The target is an alpha-L-arabinofuranosidase C-terminal domain-containing protein from Alteriqipengyuania lutimaris.

Target sequence: MPLVDVSVARGEDGKLIVSLINLSPDTSARVTTNLEGTASGRIITGPELDTHNTFDNPERITPAPYTARSRGGELVFDLPAKSLVVVTID

Starting nanobody sequence: QVQLVESGGGLVQPGGSLRLSCVASGFTSSDDAVNWFRQAPGKEREFVAGVDLRFNIGYYADSVKGRFTVSRDDAKNTVYLQMNSLKPEDTGVYYCKRDLRRSGEVLWGQGTQVTVSS

Structure prediction before any mutation:
């Protein structure tokens, strides 16, 4: 099973939406892209949600803010183990 | 029907270079995503690098950043992985994976062996 997967789409406003998932159970990953600009969005860590997941209380599934800014023409994403990052590029 | 074939692997000394090819036969689209993975003996398959062909966005694992480059030749239906400054820890079987946007199919090649040894 691949540990990291990356997906790109164009949103309704024409901005790119980038999804990065790290399926590793215990190892973080750093992914460097040729994207420019500011990434802003959310990060969700799946293992904690899956272990004690109750869908009758949505406040327990609390995505956190995630941001990154390009430097030198590169946008770098840090992905904790078992995480999903979804960002829009400005 | 679409098939992927990797080639270009071999034995190389540390510091050397290889260029891997992932050739698709059959119908594909410039909208596909193409990713390279590798697997060393006794280890799980790990992500190396990839490209989203529709948006021309390349992405790289930290372990290969600055040493590996993904490129493409759409006329030959081929994606390349240029590997420079090779290290023994780069040894493994390299696989290409192609996500076909039009059909939703995911294709894997059979793999090509890369061995970096002094």
């Amino acid at each position: 099973m691949p540990l990291v997967d990356v997906s790109v789409a164009r949103g309704e406003d024409g901005k790119l939406i980038v999804s990065l998932i790290n399926l590793s159970p215990d190892t973080s990953a750093r992914v460097t892209t040729n994207l420019e600009g500011t990434a802003s969005g959310r990060i969700i860590t799946g293992p904690e949600l899956d272990t004690h997941n109750t869908f009758d209380n949505p406040e327990r599934i609390t995505p956190a803010p995630y941001t990154a800014r390009s430097r030198g023409g590169e946008l770098v994403f840090d992905l904790p183990a078992k995480s999903l990052v979804v960002v829009t590029i400005d | 029907q679409v098939q992927l074939v990797e080639s270009g692997g071999g034995l190389v000394q540390p510091g050397g270079s290889l260029r891997l090819s992932c050739v698709a036969s059959g119908f594909t689209s410039s909208d596909d995503a193409v990713n390279w993975f590798r697997q060393a003996p006794g280890k799980e398959r790990e992500f190396v690098a990839g490209v989203d062909l529709r948006f021309n966005i390349g992405y790289y694992a930290d372990s290969v950043k600055g040493r590996f480059t993904v490129s493409r030749d759409d006329a030959k239906n081929t994606v390349y992985l240029q590997m420079n400054s090779l290290k023994p820890e780069d040894t493994g079987v390299y696989y290409c994976k192609r996500d076909l946007r039009r059909s939703g199919e995911v294709l894997w090649g059979q793999g090509t062996q890369v061995t970096v040894s002094s």

All structures and binding outcomes here are computational predictions, and none comes from an experiment.

## Mutant 1: D52F

What does D52F do in the binder's CDR2, where Asp52 rests against target Val8? Computed binding goes up sharply, making this the best design so far. Phe52 touches target Ser7 as well as Val8, and its ring probably covers this strand better than a small, charged group.

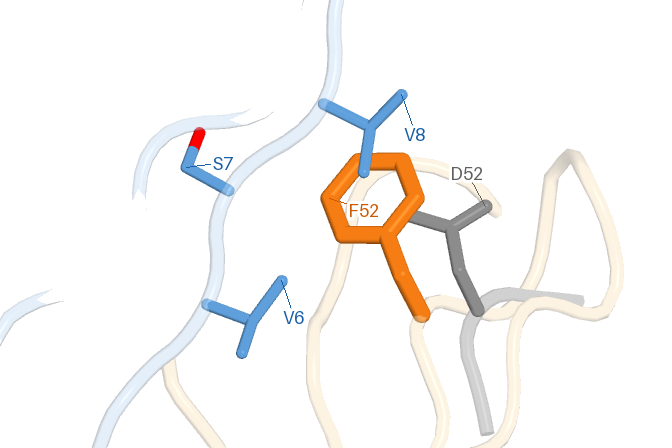
D52F beside target Val6, Ser7 and Val8, with the old side chain gray, the new one orange and target residues blue. Throughout, dashed lines are the polar contacts of just the one model drawn; a bond that most other predictions lack is treated as absent in the text.

## Mutant 2: F52S

What if F52S puts serine in place of the ring touching target Ser7 and Val8? This is predicted to be strongly deleterious. Ser52 reaches only Val8, and binder Asn56 loses its backbone hydrogen bond to target Asn34. Serine seems a poor substitute for a broad ring.

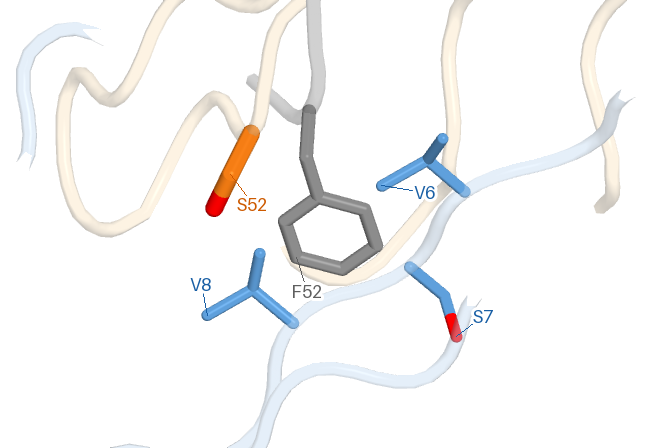
F52S near target Val6, Ser7 and Val8.

## Mutant 3: G58V

Binder Gly58 in CDR2 makes backbone hydrogen bonds with target Asn34, so how does G58V fare? It is predicted to boost binding and is carried forward. Val58 keeps those bonds and packs against Asn34, while binder Tyr59 gains contact with target Thr33. A beta-branched side chain may steady the extended backbone.

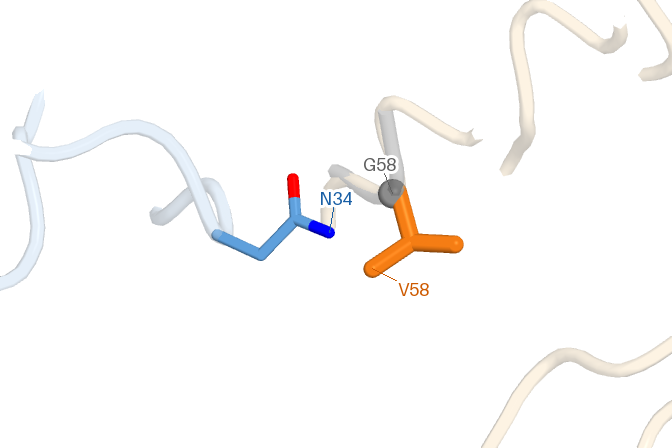
G58V beside target Asn34.

## Mutant 4: F52M

How does F52M affect binding, given that binder Phe52 lies against target Ser7 and Val8? Computed binding goes down steeply. Met52 retains only Val8, suggesting that a flexible hydrophobic chain cannot stand in for a flat ring.

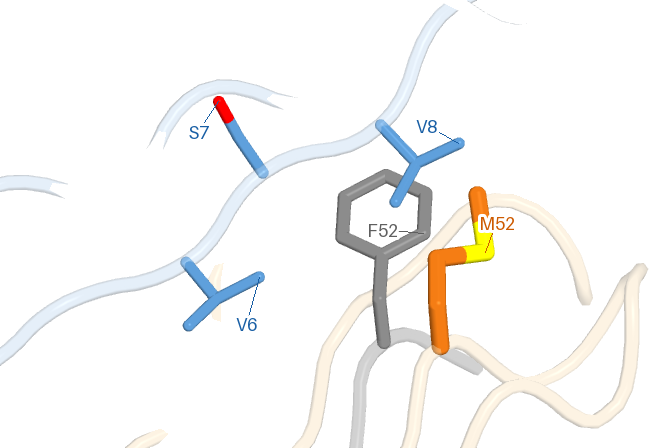
F52M near target Val6, Ser7 and Val8.

## Mutant 5: F52D

What happens when F52D returns the ring on target Ser7 and Val8 to aspartate? The replacement is predicted to diminish binding. Asp52 touches only Val8, and the contacts do not explain why it costs less than serine or methionine.

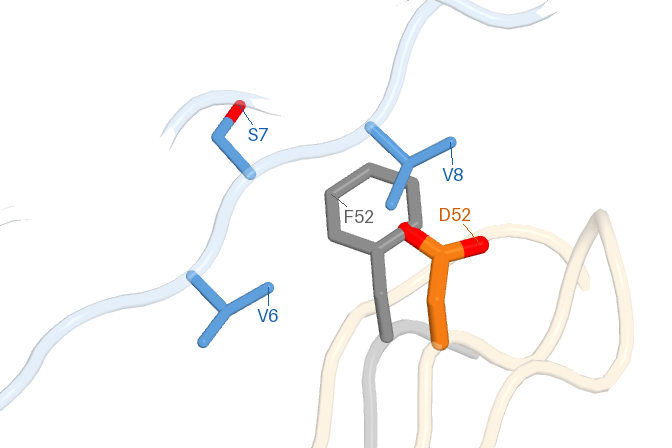
F52D near target Val6, Ser7 and Val8.

## Mutant 6: F52I/Y59F/D99S

Binder Phe52 touches target Ser7 and Val8, Tyr59 in CDR2 meets target Val6, Val31 and Thr33, and Asp99 in CDR3 sits near the like-charged target Asp5. What does F52I/Y59F/D99S do?

It is predicted to be highly deleterious. Yet Ile52 keeps both contacts, Phe59 adds target Val18 and Leu20, and Ser99 removes the like charge without making a lasting contact. Losing the ring at 52 may be responsible, but no replacement is isolated.

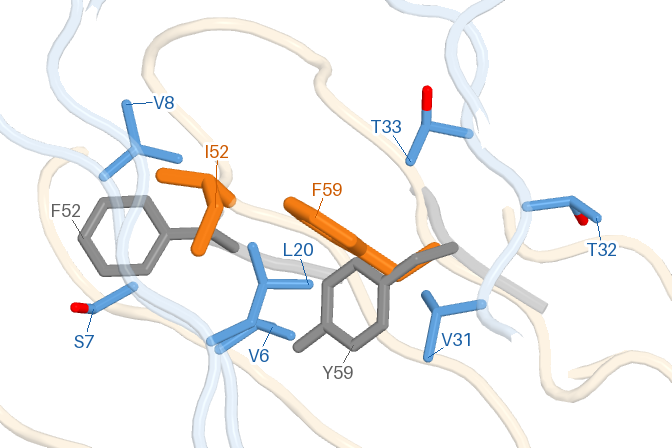
Y59F and F52I with target Val6 to Val8, Leu20 and Val31 to Thr33.

## Mutant 7: F52V/I57L/Y59F

What about F52V/I57L/Y59F, which alters the same two rings plus binder Ile57, a CDR2 neighbor of target Leu35? Computed binding goes down markedly. Leu57 adds target Val8 and Phe59 reaches more hydrophobic residues, but Val52 loses target Ser7. Extra packing apparently cannot offset the missing ring at 52, though the effects are entangled.

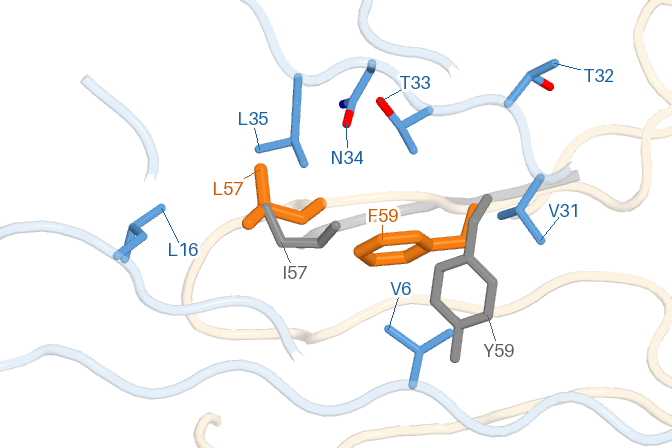
Y59F and I57L with target Val6, Leu16 and Val31 to Leu35.

## Mutant 8: V58T

What follows from V58T, where binder Val58 both packs and hydrogen-bonds with target Asn34? It is predicted to be neutral, so valine stays. Thr58 preserves the backbone bonds and trades the packing for another hydrogen bond to Asn34. Their shared branched shape may matter more than polarity.

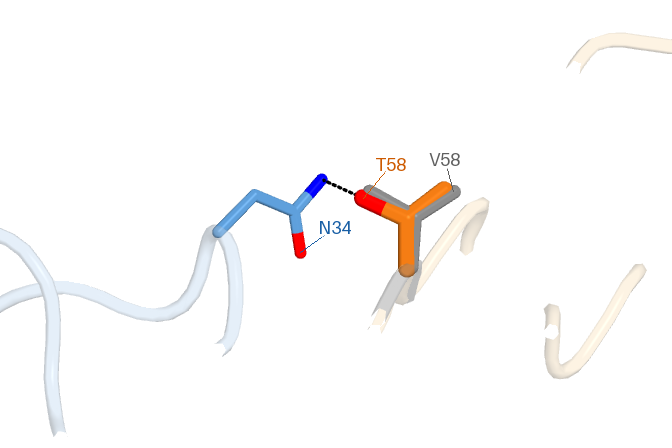
V58T beside target Asn34.

## Mutant 9: Y59E

Binder Tyr59 lies on target Val6, Val31 and Thr33, so what does Y59E bring? It is predicted to diminish binding greatly. The mutant cannot be placed reliably on the target, perhaps because burying a charge in this largely nonpolar patch is costly.

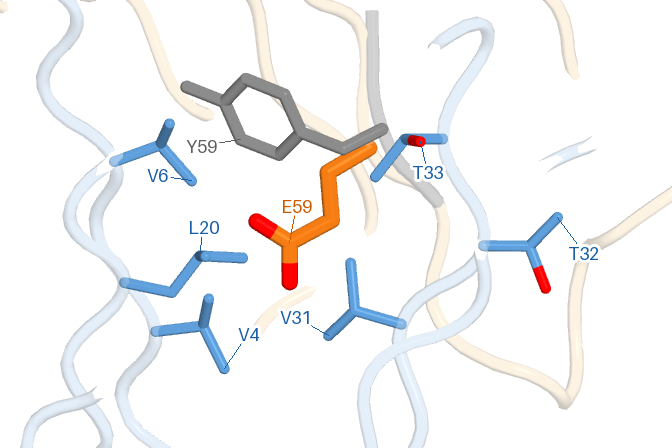
Y59E overlaid on the earlier pose, near target Val4, Val6, Leu20 and Val31 to Thr33.

## Mutant 10: A33I/F52Y/R101K

Binder Ala33 in CDR1 grazes target Asp5 and Val6, Phe52 covers target Ser7 and Val8, and Arg101 in CDR3 has no lasting contact. How does A33I/F52Y/R101K fare?

The combination is predicted to be beneficial and becomes the best design so far. Ile33 now covers target Ser7 and Val8, Tyr52 meets target Val8 and Leu16, and Lys101 remains unengaged. Binder Asn35 gains a hydrogen bond to the backbone of target Val6. Fuller coverage of the strand may explain the gain, although no single replacement can be credited.

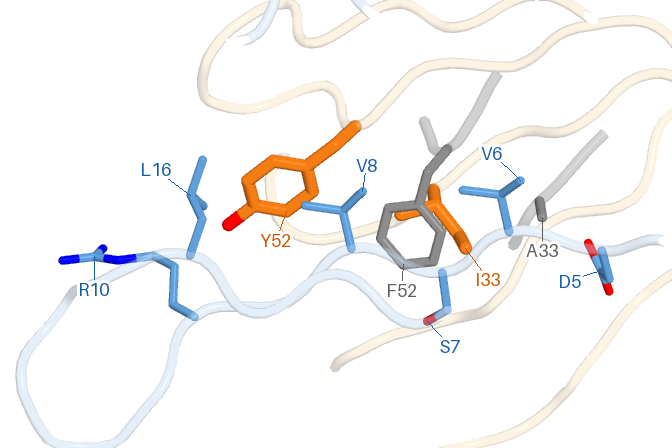
F52Y and A33I with target Asp5 to Val8, Arg10 and Leu16.

## Mutant 11: Y59G

What is the effect of Y59G, now that binder Tyr59 contacts target Val6 and Thr33? Computed binding goes down sharply. Gly59 only brushes target Thr32 and Thr33, probably leaving the ring's space unfilled.

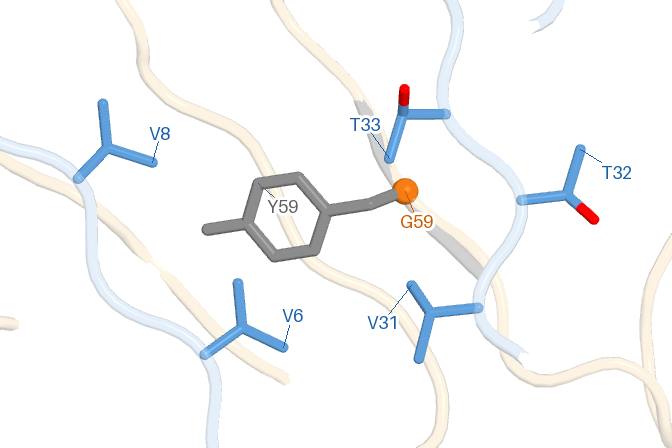
Y59G near target Val6, Val8 and Val31 to Thr33.

## Mutant 12: Y59N

And if Y59N exchanges that ring on target Val6 and Thr33 for an amide? The prediction is strongly deleterious. No dependable binding arrangement emerges, and asparagine is likely too small and polar for this patch.

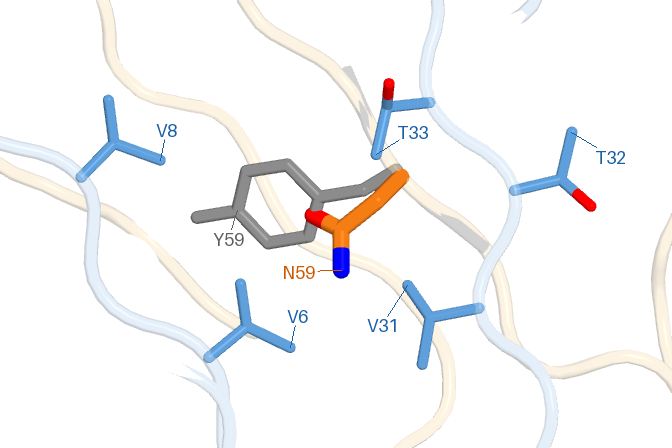
Y59N overlaid on the earlier pose, near target Val6, Val8 and Val31 to Thr33.

## Mutant 13: Y52M/N56G/Y59H

In the binder, Tyr52 touches target Val8 and Leu16, Asn56 has a backbone hydrogen bond to target Asn34, and Tyr59 meets target Val6 and Thr33. What comes of Y52M/N56G/Y59H?

It is predicted to diminish binding severely. The binder's placement becomes uncertain. Replacing both tyrosines is a plausible cause, though glycine could also loosen the loop.

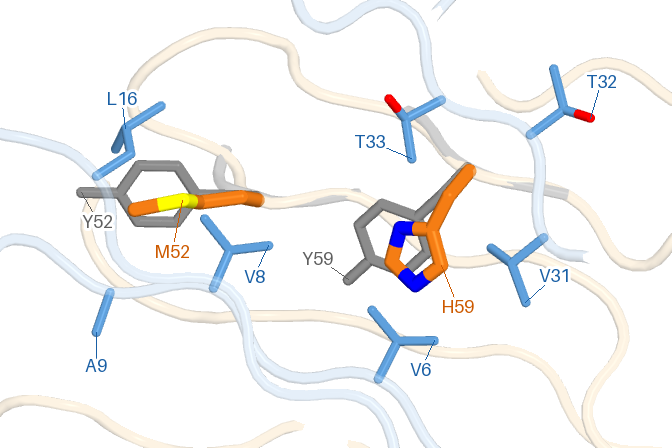
Y59H and Y52M overlaid on the earlier pose, near target Val6, Val8, Leu16 and Val31 to Thr33.

## Mutant 14: N35R/F55L/N56E

Binder Asn35 in CDR1 hydrogen-bonds to target Asp5 and Val6, while in CDR2 Phe55 lies against target Arg10 and Leu16 and Asn56 bonds to target Asn34. What does N35R/F55L/N56E change?

Computed binding goes down steeply. Arg35 forms a salt bridge with Asp5 and keeps the Val6 bond, and Glu56 retains its backbone bond, but Leu55 loses Arg10. The lost ring or arginine's bulk might outweigh the new charge pair; this mutant cannot separate them.

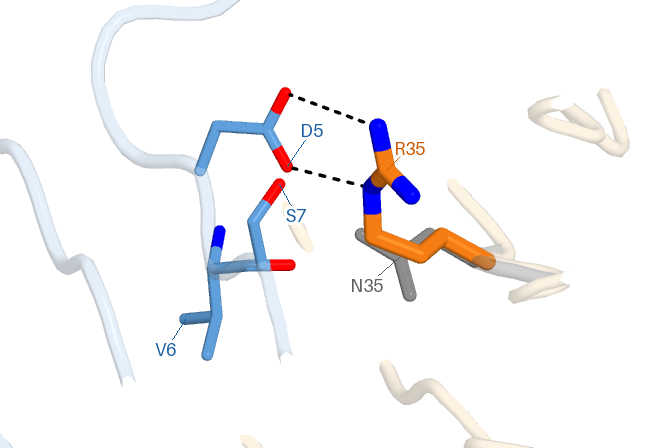
N35R beside target Asp5, Val6 and Ser7.

## Mutant 15: D31Y/R54Q/I57N

Binder Asp31 in CDR1 skims target Arg10, Arg54 in CDR2 sits near that same positive charge, and binder Ile57 contacts target Leu16 and Leu35. How does D31Y/R54Q/I57N turn out?

It is predicted to be highly deleterious, and the modelled complex is too uncertain to interpret. Placing polar Asn57 by the two leucines may cost more than easing charge repulsion saves.

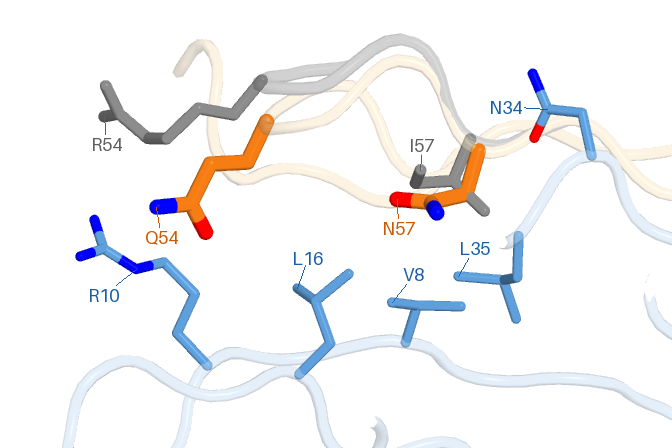
I57N and R54Q overlaid on the earlier pose, near target Val8, Arg10, Leu16, Asn34 and Leu35.

## Mutant 16: Y59F

What does Y59F do alone, removing the hydroxyl from the ring on target Val6 and Thr33? Computed binding is about unchanged, and tyrosine stays. Phe59 adds target Val8, Val18 and Val31 without evident benefit, suggesting that the ring is what counts. This also points to the other replacements as the likely trouble in mutants 6 and 7.

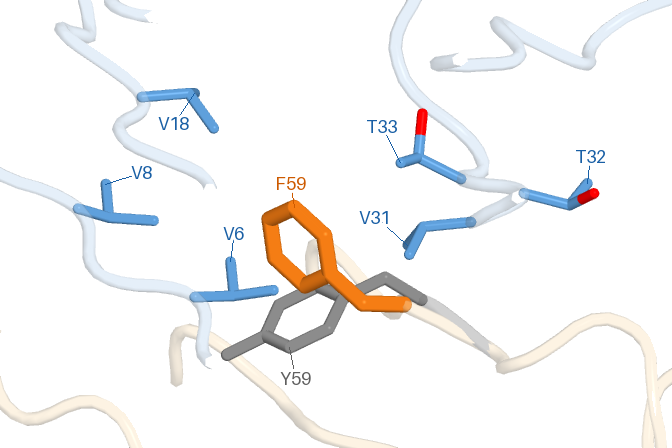
Y59F near target Val6, Val8, Val18 and Val31 to Thr33.

## What the predictions favor

The best design overall is mutant 10, which carries A33I/D52Y/G58V/R101K relative to the start and has far better computed binding.

Final sequence: QVQLVESGGGLVQPGGSLRLSCVASGFTSSDDIVNWFRQAPGKEREFVAGVYLRFNIVYYADSVKGRFTVSRDDAKNTVYLQMNSLKPEDTGVYYCKRDLKRSGEVLWGQGTQVTVSS

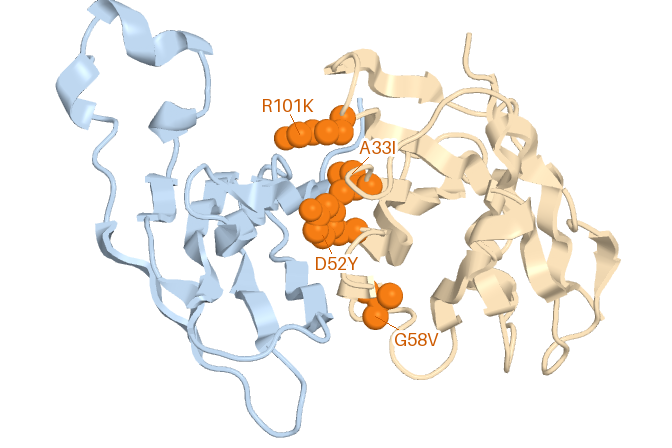
The final complex, with the target pale blue, the binder pale orange and side chains that differ from the start as orange spheres.

The predictions favor a binder that covers the target's hydrophobic strands with two aromatic rings: phenylalanine or tyrosine at position 52, over target Val8, and either again at 59, against target Val6 and Thr33. Valine or threonine suits binder position 58, whose backbone pairs with target Asn34.

Binder Ile33, Asn35, Phe55 and Ile57 look worth keeping, though the evidence comes only from combined replacements. The model also has untested supports, including backbone bonds from binder Tyr60 and Asp62 to target Thr32 and Arg30, and salt bridges from binder Lys65 and Lys97 to target Glu74 and Asp5.

The predictions disfavor nonaromatic residues at binder position 52, and glycine, asparagine or glutamate at 59. In these mutants, added contacts elsewhere never make up for losing either ring.